The target was the RNA polymerase sigma factor SigJ from Nesterenkonia.

Target sequence: MTAELLDIDSERPRLLGLAYQMLGTVADAEDAVQEAVSRFYALPEQERATVHRPGAWLMRTTGRVALDVLKPAHRKRELYVGEWLPEPIPGRGEELDDASPESYAVLQTEVSYGLMVVLERLSPAERAVFVLRESFGLGFSEISEVVLRSPGACRQLASEARKKIQAGKATRGSEEDGHTDLVRAFAQACATGDIAELTRLLDPSVELRSDGGGIVSAARRPVITAENVAKMLVGLRQKFPEAGVELVTLAGGEQGALFRLGEEVGGLLACGVVEGAIEQVWIMRNPEKLRLWQ

Starting minibinder sequence: MTEKLKKLYKKFDKKYGEEDADTDEEILEVAKKFVKENSGMSDEEVEKVAEFFVNFFKENANDKEDELLKKFYKKVDSL

In silico complex, binder last:
Amino acid sequence: MTAELLDIDSERPRLLGLAYQMLGTVADAEDAVQEAVSRFYALPEQERATVHRPGAWLMRTTGRVALDVLKPAHRKRELYVGEWLPEPIPGRGEELDDASPESYAVLQTEVSYGLMVVLERLSPAERAVFVLRESFGLGFSEISEVVLRSPGACRQLASEARKKIQAGKATRGSEEDGHTDLVRAFAQACATGDIAELTRLLDPSVELRSDGGGIVSAARRPVITAENVAKMLVGLRQKFPEAGVELVTLAGGEQGALFRLGEEVGGLLACGVVEGAIEQVWIMRNPEKLRLWQ
Amino acid sequence: MTEKLKKLYKKFDKKYGEEDADTDEEILEVAKKFVKENSGMSDEEVEKVAEFFVNFFKENANDKEDELLKKFYKKVDSL
């Protein structure tokens, strides 16, 4: 293998990580990485030979491809049925299918699911700047080449993104032992249909979002308040009384709950915790976003 | 003055993007240092010009680079 080919192969996990943090699903991230690679090899050979750092070129191009996917004119999400949530990734303690690419291992140590949800609130430019700066350490002059804003504008976009992320960190709470204990108790309460326990664990103003992708039934709008959320979860338990519930680890180390109907994964639940209470409940039911959990 | 600010814009933008400053106070100090080093203005004028640059970026950072430059020129011409 030539040194040039080795550089491209060695950069693929990093490219996938960038694309996933920008796009929120593995499928879209793989498409963006493949597009960037295709553009590299589509360069005329004399032009390609002048690229001294193919990994850096691929990083910028992957970022540009991902950013273009996020623009309103190209967003699949405007036609999406119901709430759109990022694809949850199995954590380091969860085994991936042997057929899964080794590059997926980088995703298992990426940012937490709660952070991925907060990234969805950023503008495309803010998200690109934040991810490239905070996760990949690029300077604002380098970032300006990806987002097509001046270096000074990129600095300002990063500042705005940090403010929005810090507001979301307060909502998510700390990643301490309290989160794990709350998720464990919550998953057990879901499994037993214990509405009193569900209500006790939930903040009074809790919000539940469920993503069915238009493929399976899911609430089309957020469900708000502990009472309504608990009633919805008990109703789901009653509708699927044979569903198994098991604790799982998400990327970044947070706990979640996996719901099985027989051997098939029917859903995954994640929580945002603030000061000892669950303030956010996220339910992934879109089968296209559960493939790594099967 | 107008032409002086227009000539400073690209240099400011580059320098502003290079400095490691995270808080509003740090950002303003970077801007003041730049204006003082590149203009010879009094400390009072330095502060006003630095605030003008910082506020401009705060208000317009979502614009693409060519539109941002056009907006800057228009804003300076209206001074």

All structures and effects on binding described here were predicted by computation, not measured.

The first step was D13E, in the binder's first helix. D13 hydrogen-bonded to target S150 and, through both side chain and backbone, to the backbone of target G152. Binding was expected to be far weaker than for the starting design, which remained the parent. The variant could not be placed on the target with confidence. Glutamate kept the charge, so its extra length was probably at fault.

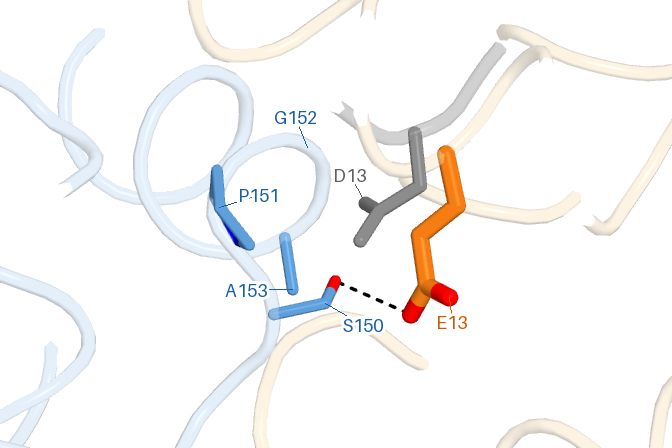
D13E beside target S150, P151, G152 and A153, with the old side chain in gray, the new one in orange and target residues in blue. Dashes in these pictures mark polar contacts in a single prediction; some don't hold up in repeat predictions, and the text doesn't count them.

D13Y replaced the same aspartate, the partner of target S150 and G152, with an aromatic residue. Introduced into the parent, it produced a large predicted loss in binding. No reliable complex emerged, perhaps because the ring was too bulky to sit so near the target's backbone.

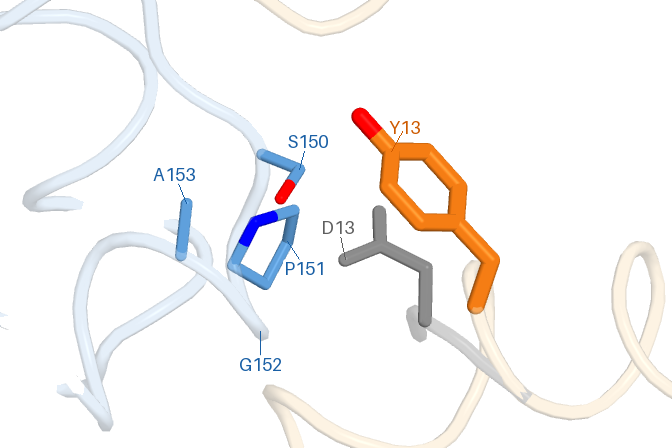
D13Y with target S150 through A153.

D13Q offered target S150 and G152 a neutral amide in place of the carboxylate. The variant was predicted to bind far less strongly than the parent, and its position on the target was uncertain. An ability to hydrogen-bond was apparently not enough without aspartate's geometry or charge.

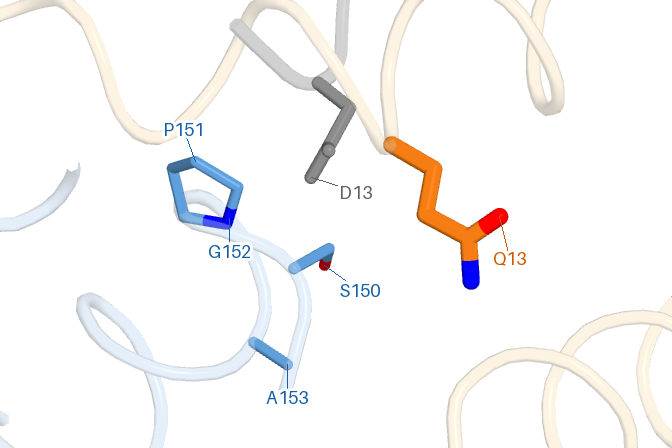
D13Q near target S150, P151, G152 and A153.

E19D shortened a binder loop residue whose backbone hydrogen-bonded to target R155. As modelled, it made the binder neither tighter nor looser, and the parent was retained. D19 made the same backbone bond, which suggested that side-chain length mattered little here.

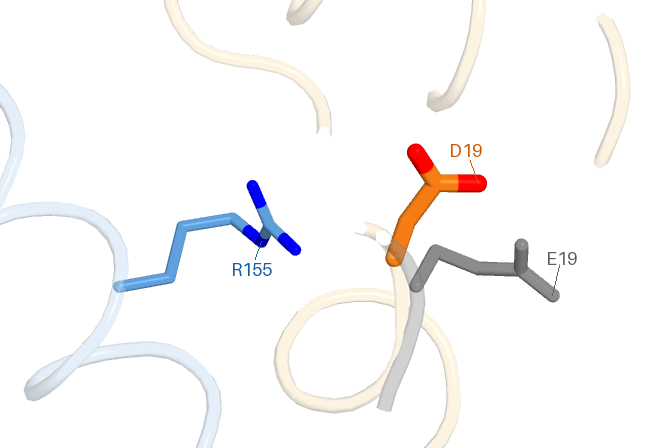
E19D next to target R155.

D13L exchanged the aspartate bonded to target S150 and G152 for a nonpolar residue of similar shape. This was a large computed loss for binding, with no dependable placement on the target. Leucine's side chain cannot accept hydrogen bonds, so shape alone seemed insufficient too.

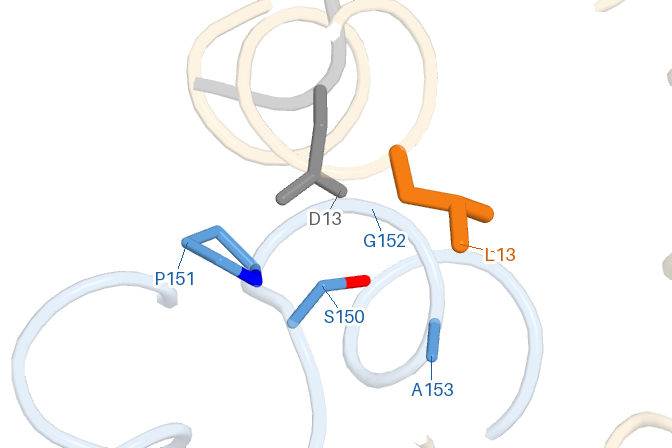
D13L alongside target S150 through A153.

A21V enlarged a binder loop residue that also hydrogen-bonded to target R155 through its backbone. The prediction was an improvement in binding, and the variant became the parent. V21 kept the bond, and neighboring binder D22 now rested against target R162. The branched valine may have steadied the loop in a shape that suited these arginines.

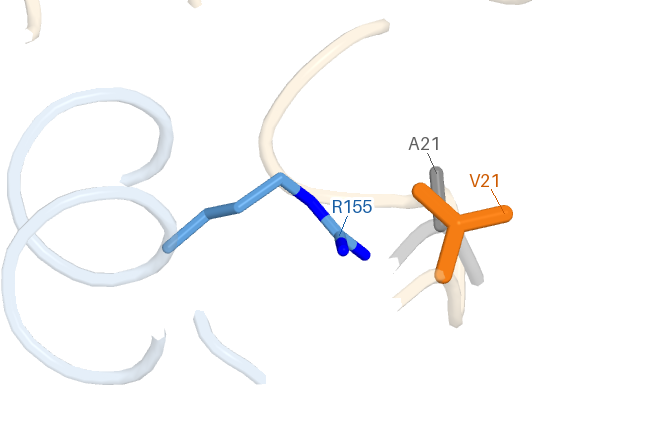
A21V beside target R155.

I27F, in the binder's second helix, replaced an isoleucine that only grazed target S159. Binding was expected to be weaker than the parent's, and the variant was not kept. F27 lay against target R155, and binder Y16, D20 and D22 gained contacts with target P151, F140 and R133, respectively. However, hydrogen bonds were lost between the backbones of binder D13 and target G152, from binder Y16 to target Q156, and from the binder's V21 backbone to target R155. Accommodating the ring may have shifted the interface at a net cost.

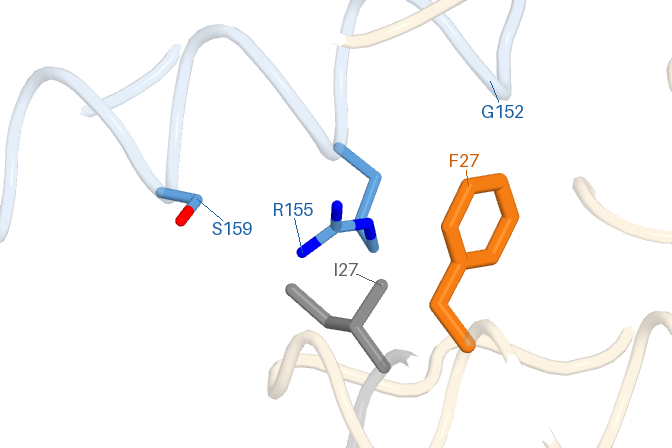
I27F with target G152, R155 and S159.

D13E was next tried on the A21V parent, where D13 still held target S150 and G152. It again produced a large predicted loss in binding and no trustworthy complex. The valine in the loop evidently did not compensate for the longer acid.

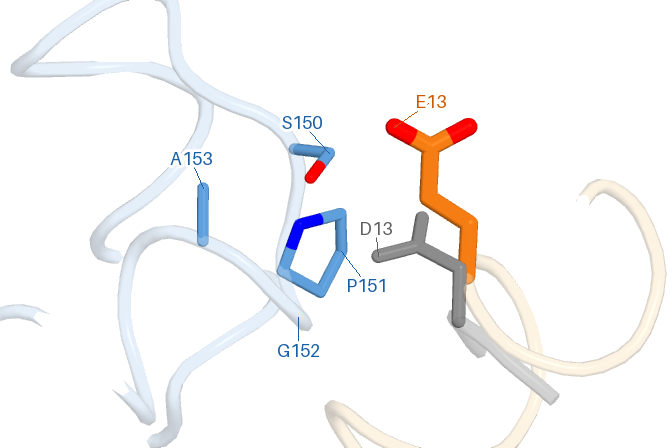
D13E shown with target S150 through A153.

K58G removed a side chain in the binder's third helix that leaned on target Q156. The variant was predicted to bind less strongly than the parent and was set aside. G58 scarcely reached that glutamine. Lost packing was a plausible cause, though glycine could also have loosened the helix.

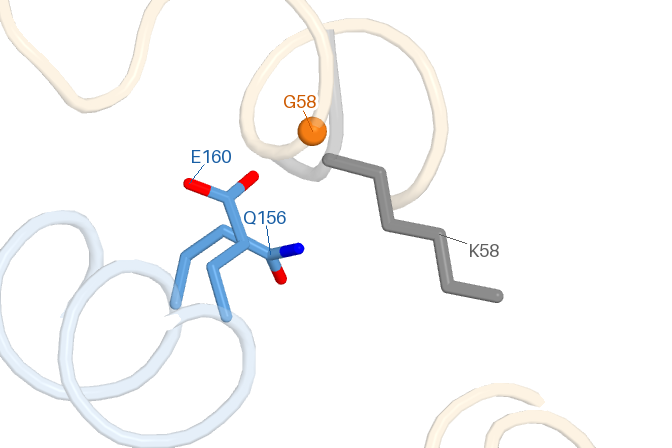
K58G near target Q156 and E160.

D13V put a short, branched hydrocarbon where aspartate bonded to target S150 and G152. It was expected to make the binder far looser than the parent. No bound arrangement was predicted with confidence, presumably because valine, like leucine, could not supply the side-chain hydrogen bonds.

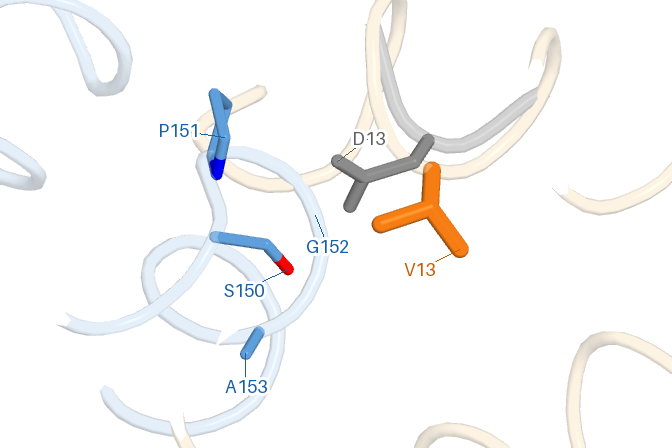
D13V laid onto the earlier design's pose, with target S150 through A153.

Y16L changed a first-helix tyrosine that lay against target G152 and R155 and hydrogen-bonded to target Q156. It was a large computed gain for binding, making Y16L/A21V the parent. L16 gave up the Q156 bond but kept the packing, and its backbone hydrogen-bonded to R155. The backbone of binder D22 gained a bond to target S159, although binder D24 came near the like-charged target E160. The smaller side chain may have let the binder settle better against the target helix.

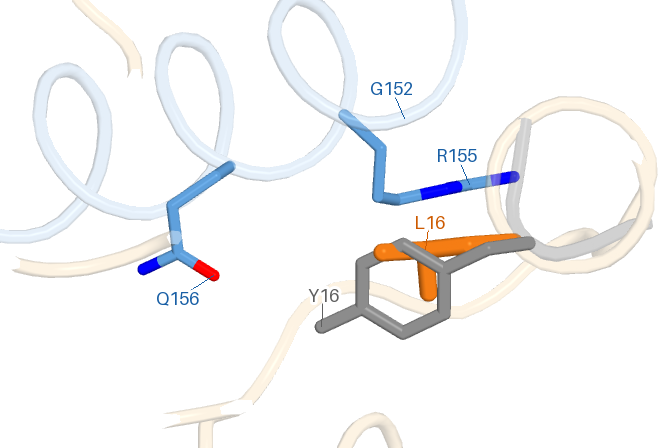
Y16L among target G152, R155 and Q156.

I27F was then made in this parent, where I27 only brushed target Q156 and S159. The modelled result was an improvement in binding, and Y16L/A21V/I27F was carried forward. F27 again lay against target R155. The backbone of binder G17 gained hydrogen bonds to target S141, and binder D22 formed a salt bridge with target R133. Binder L16 and E19 lost their R155 packing and backbone bond, respectively, and binder D13 lost its backbone-to-backbone bond with target G152. Only Y16L separated this step from the earlier I27F, so the ring probably needed the room that leucine left near R155.

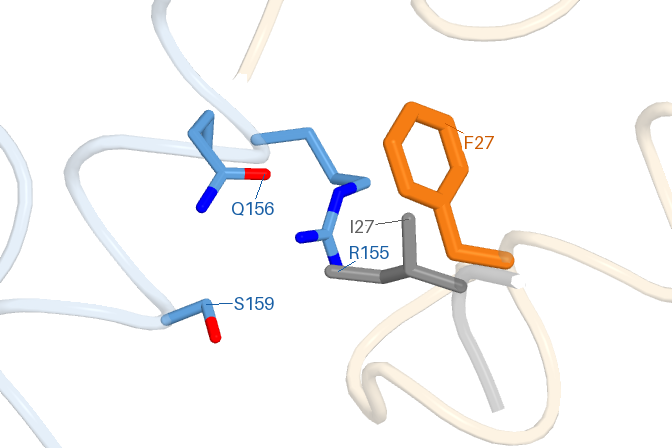
I27F with target R155, Q156 and S159.

D13V was repeated on the new parent, whose D13 side chain still bonded to target S150 and the G152 backbone. Binding was expected to be far weaker, and the variant again had no reliable placement. The contacts gained elsewhere seemingly could not stand in for the aspartate.

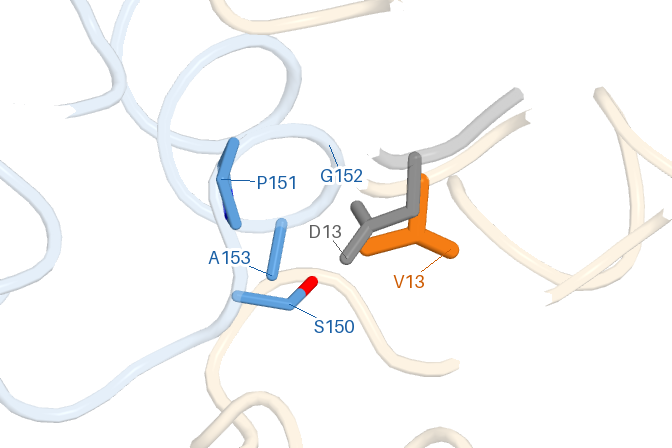
D13V superimposed on the earlier design's pose, beside target S150 through A153.

G17L added a side chain to the first-helix glycine whose backbone hydrogen-bonded to target S141. It produced a large predicted loss in binding relative to the parent. L17 pressed against target S141 and P151 without those bonds, and binder L16 moved from target G152 to P151. New hydrogen bonds from binder T23 and N62 to target R155 and S123, respectively, did not offset this. The added bulk probably held the binder's backbone away from S141.

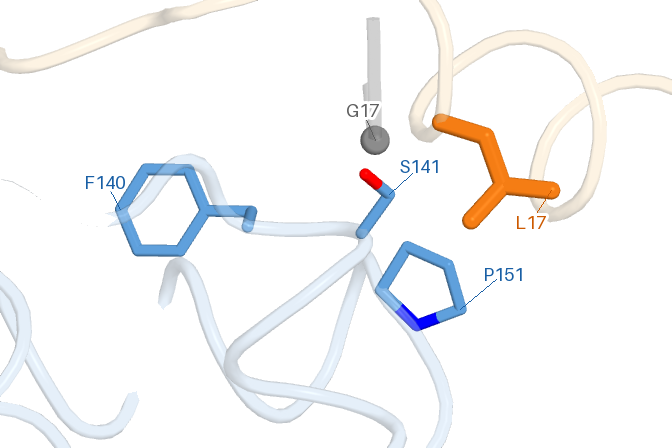
G17L beside target F140, S141 and P151.

A61L enlarged a binder loop alanine nestled among target A153, Q156 and L157. The variant was predicted to bind far less strongly than the parent and could not be confidently positioned. A space that fitted a methyl group was likely too shallow for leucine.

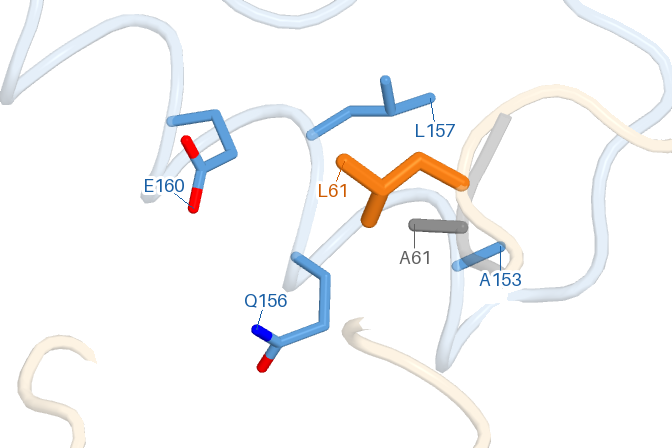
A61L with target A153, Q156, L157 and E160.

D24Y replaced a second-helix aspartate that formed salt bridges with target R155 and K163 and hydrogen-bonded to target S159. As modelled, it made the binder far looser, and the parent stood. Y24 found no lasting contact. Binder G17 lost its bonds to target S141, and binder D20 switched from target R133 to R155, while binder D13 and E19 regained their backbone bonds. Removing the charge probably released this part of the binder and let the interface slip.

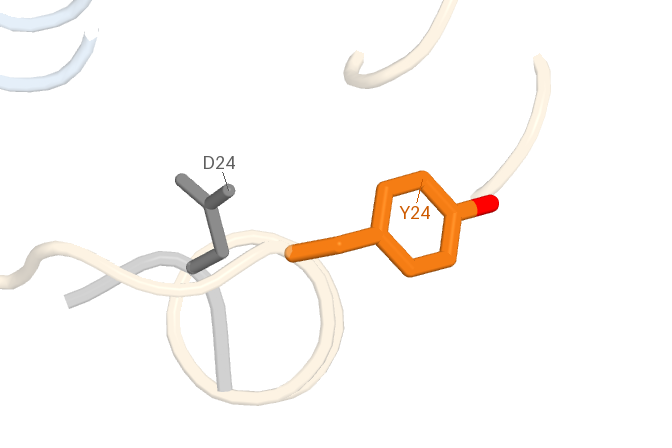
D24Y with the old binder laid onto the new pose and no target residue close enough to draw.

K58H put a ring in place of the lysine resting on target Q156. It was predicted to be binding-neutral and was not adopted. H58 packed against the same glutamine. Taken with K58G, this suggested that having a side chain there mattered more than lysine's charge.

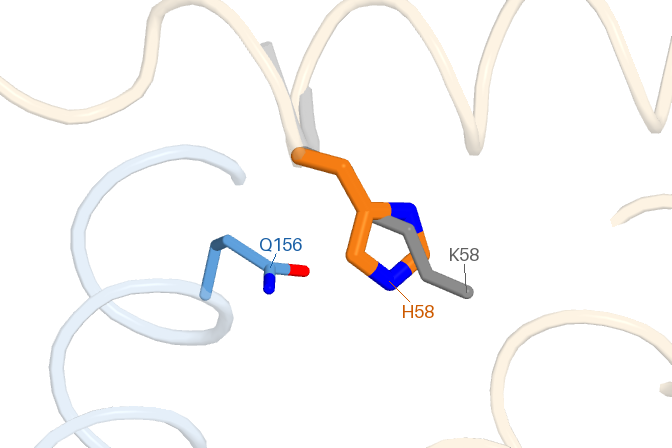
K58H next to target Q156.

The best design overall was Y16L/A21V/I27F, with a confidently modelled interface and far better predicted binding than the start.

Final sequence: MTEKLKKLYKKFDKKLGEEDVDTDEEFLEVAKKFVKENSGMSDEEVEKVAEFFVNFFKENANDKEDELLKKFYKKVDSL

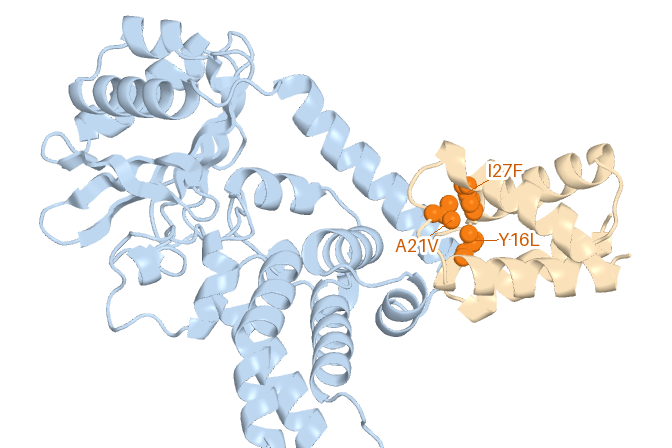
The whole final complex, with the target in pale blue, the binder in pale orange and side chains that differ from the start as orange spheres.

Against SigJ, the predictions most consistently favored aspartate at binder position 13, bonded to target S150 and G152 at the start of a target helix. Glutamate, glutamine, tyrosine, leucine and valine all fared far worse. The target's basic patch of R133, R155, R162 and K163 was met by binder D20, D22 and D24, of which only D24 was tested, and tyrosine was a poor replacement for it. Around target R155, the predictions favored valine at binder position 21, leucine at 16 and phenylalanine at 27, the last with L16 but not with Y16. They also favored keeping binder G17 and A61 small, since leucine was very costly at either. Binder position 19 accepted either acid, while position 58 did best with a side chain that reached target Q156, whether lysine or histidine, so glycine was one to avoid there.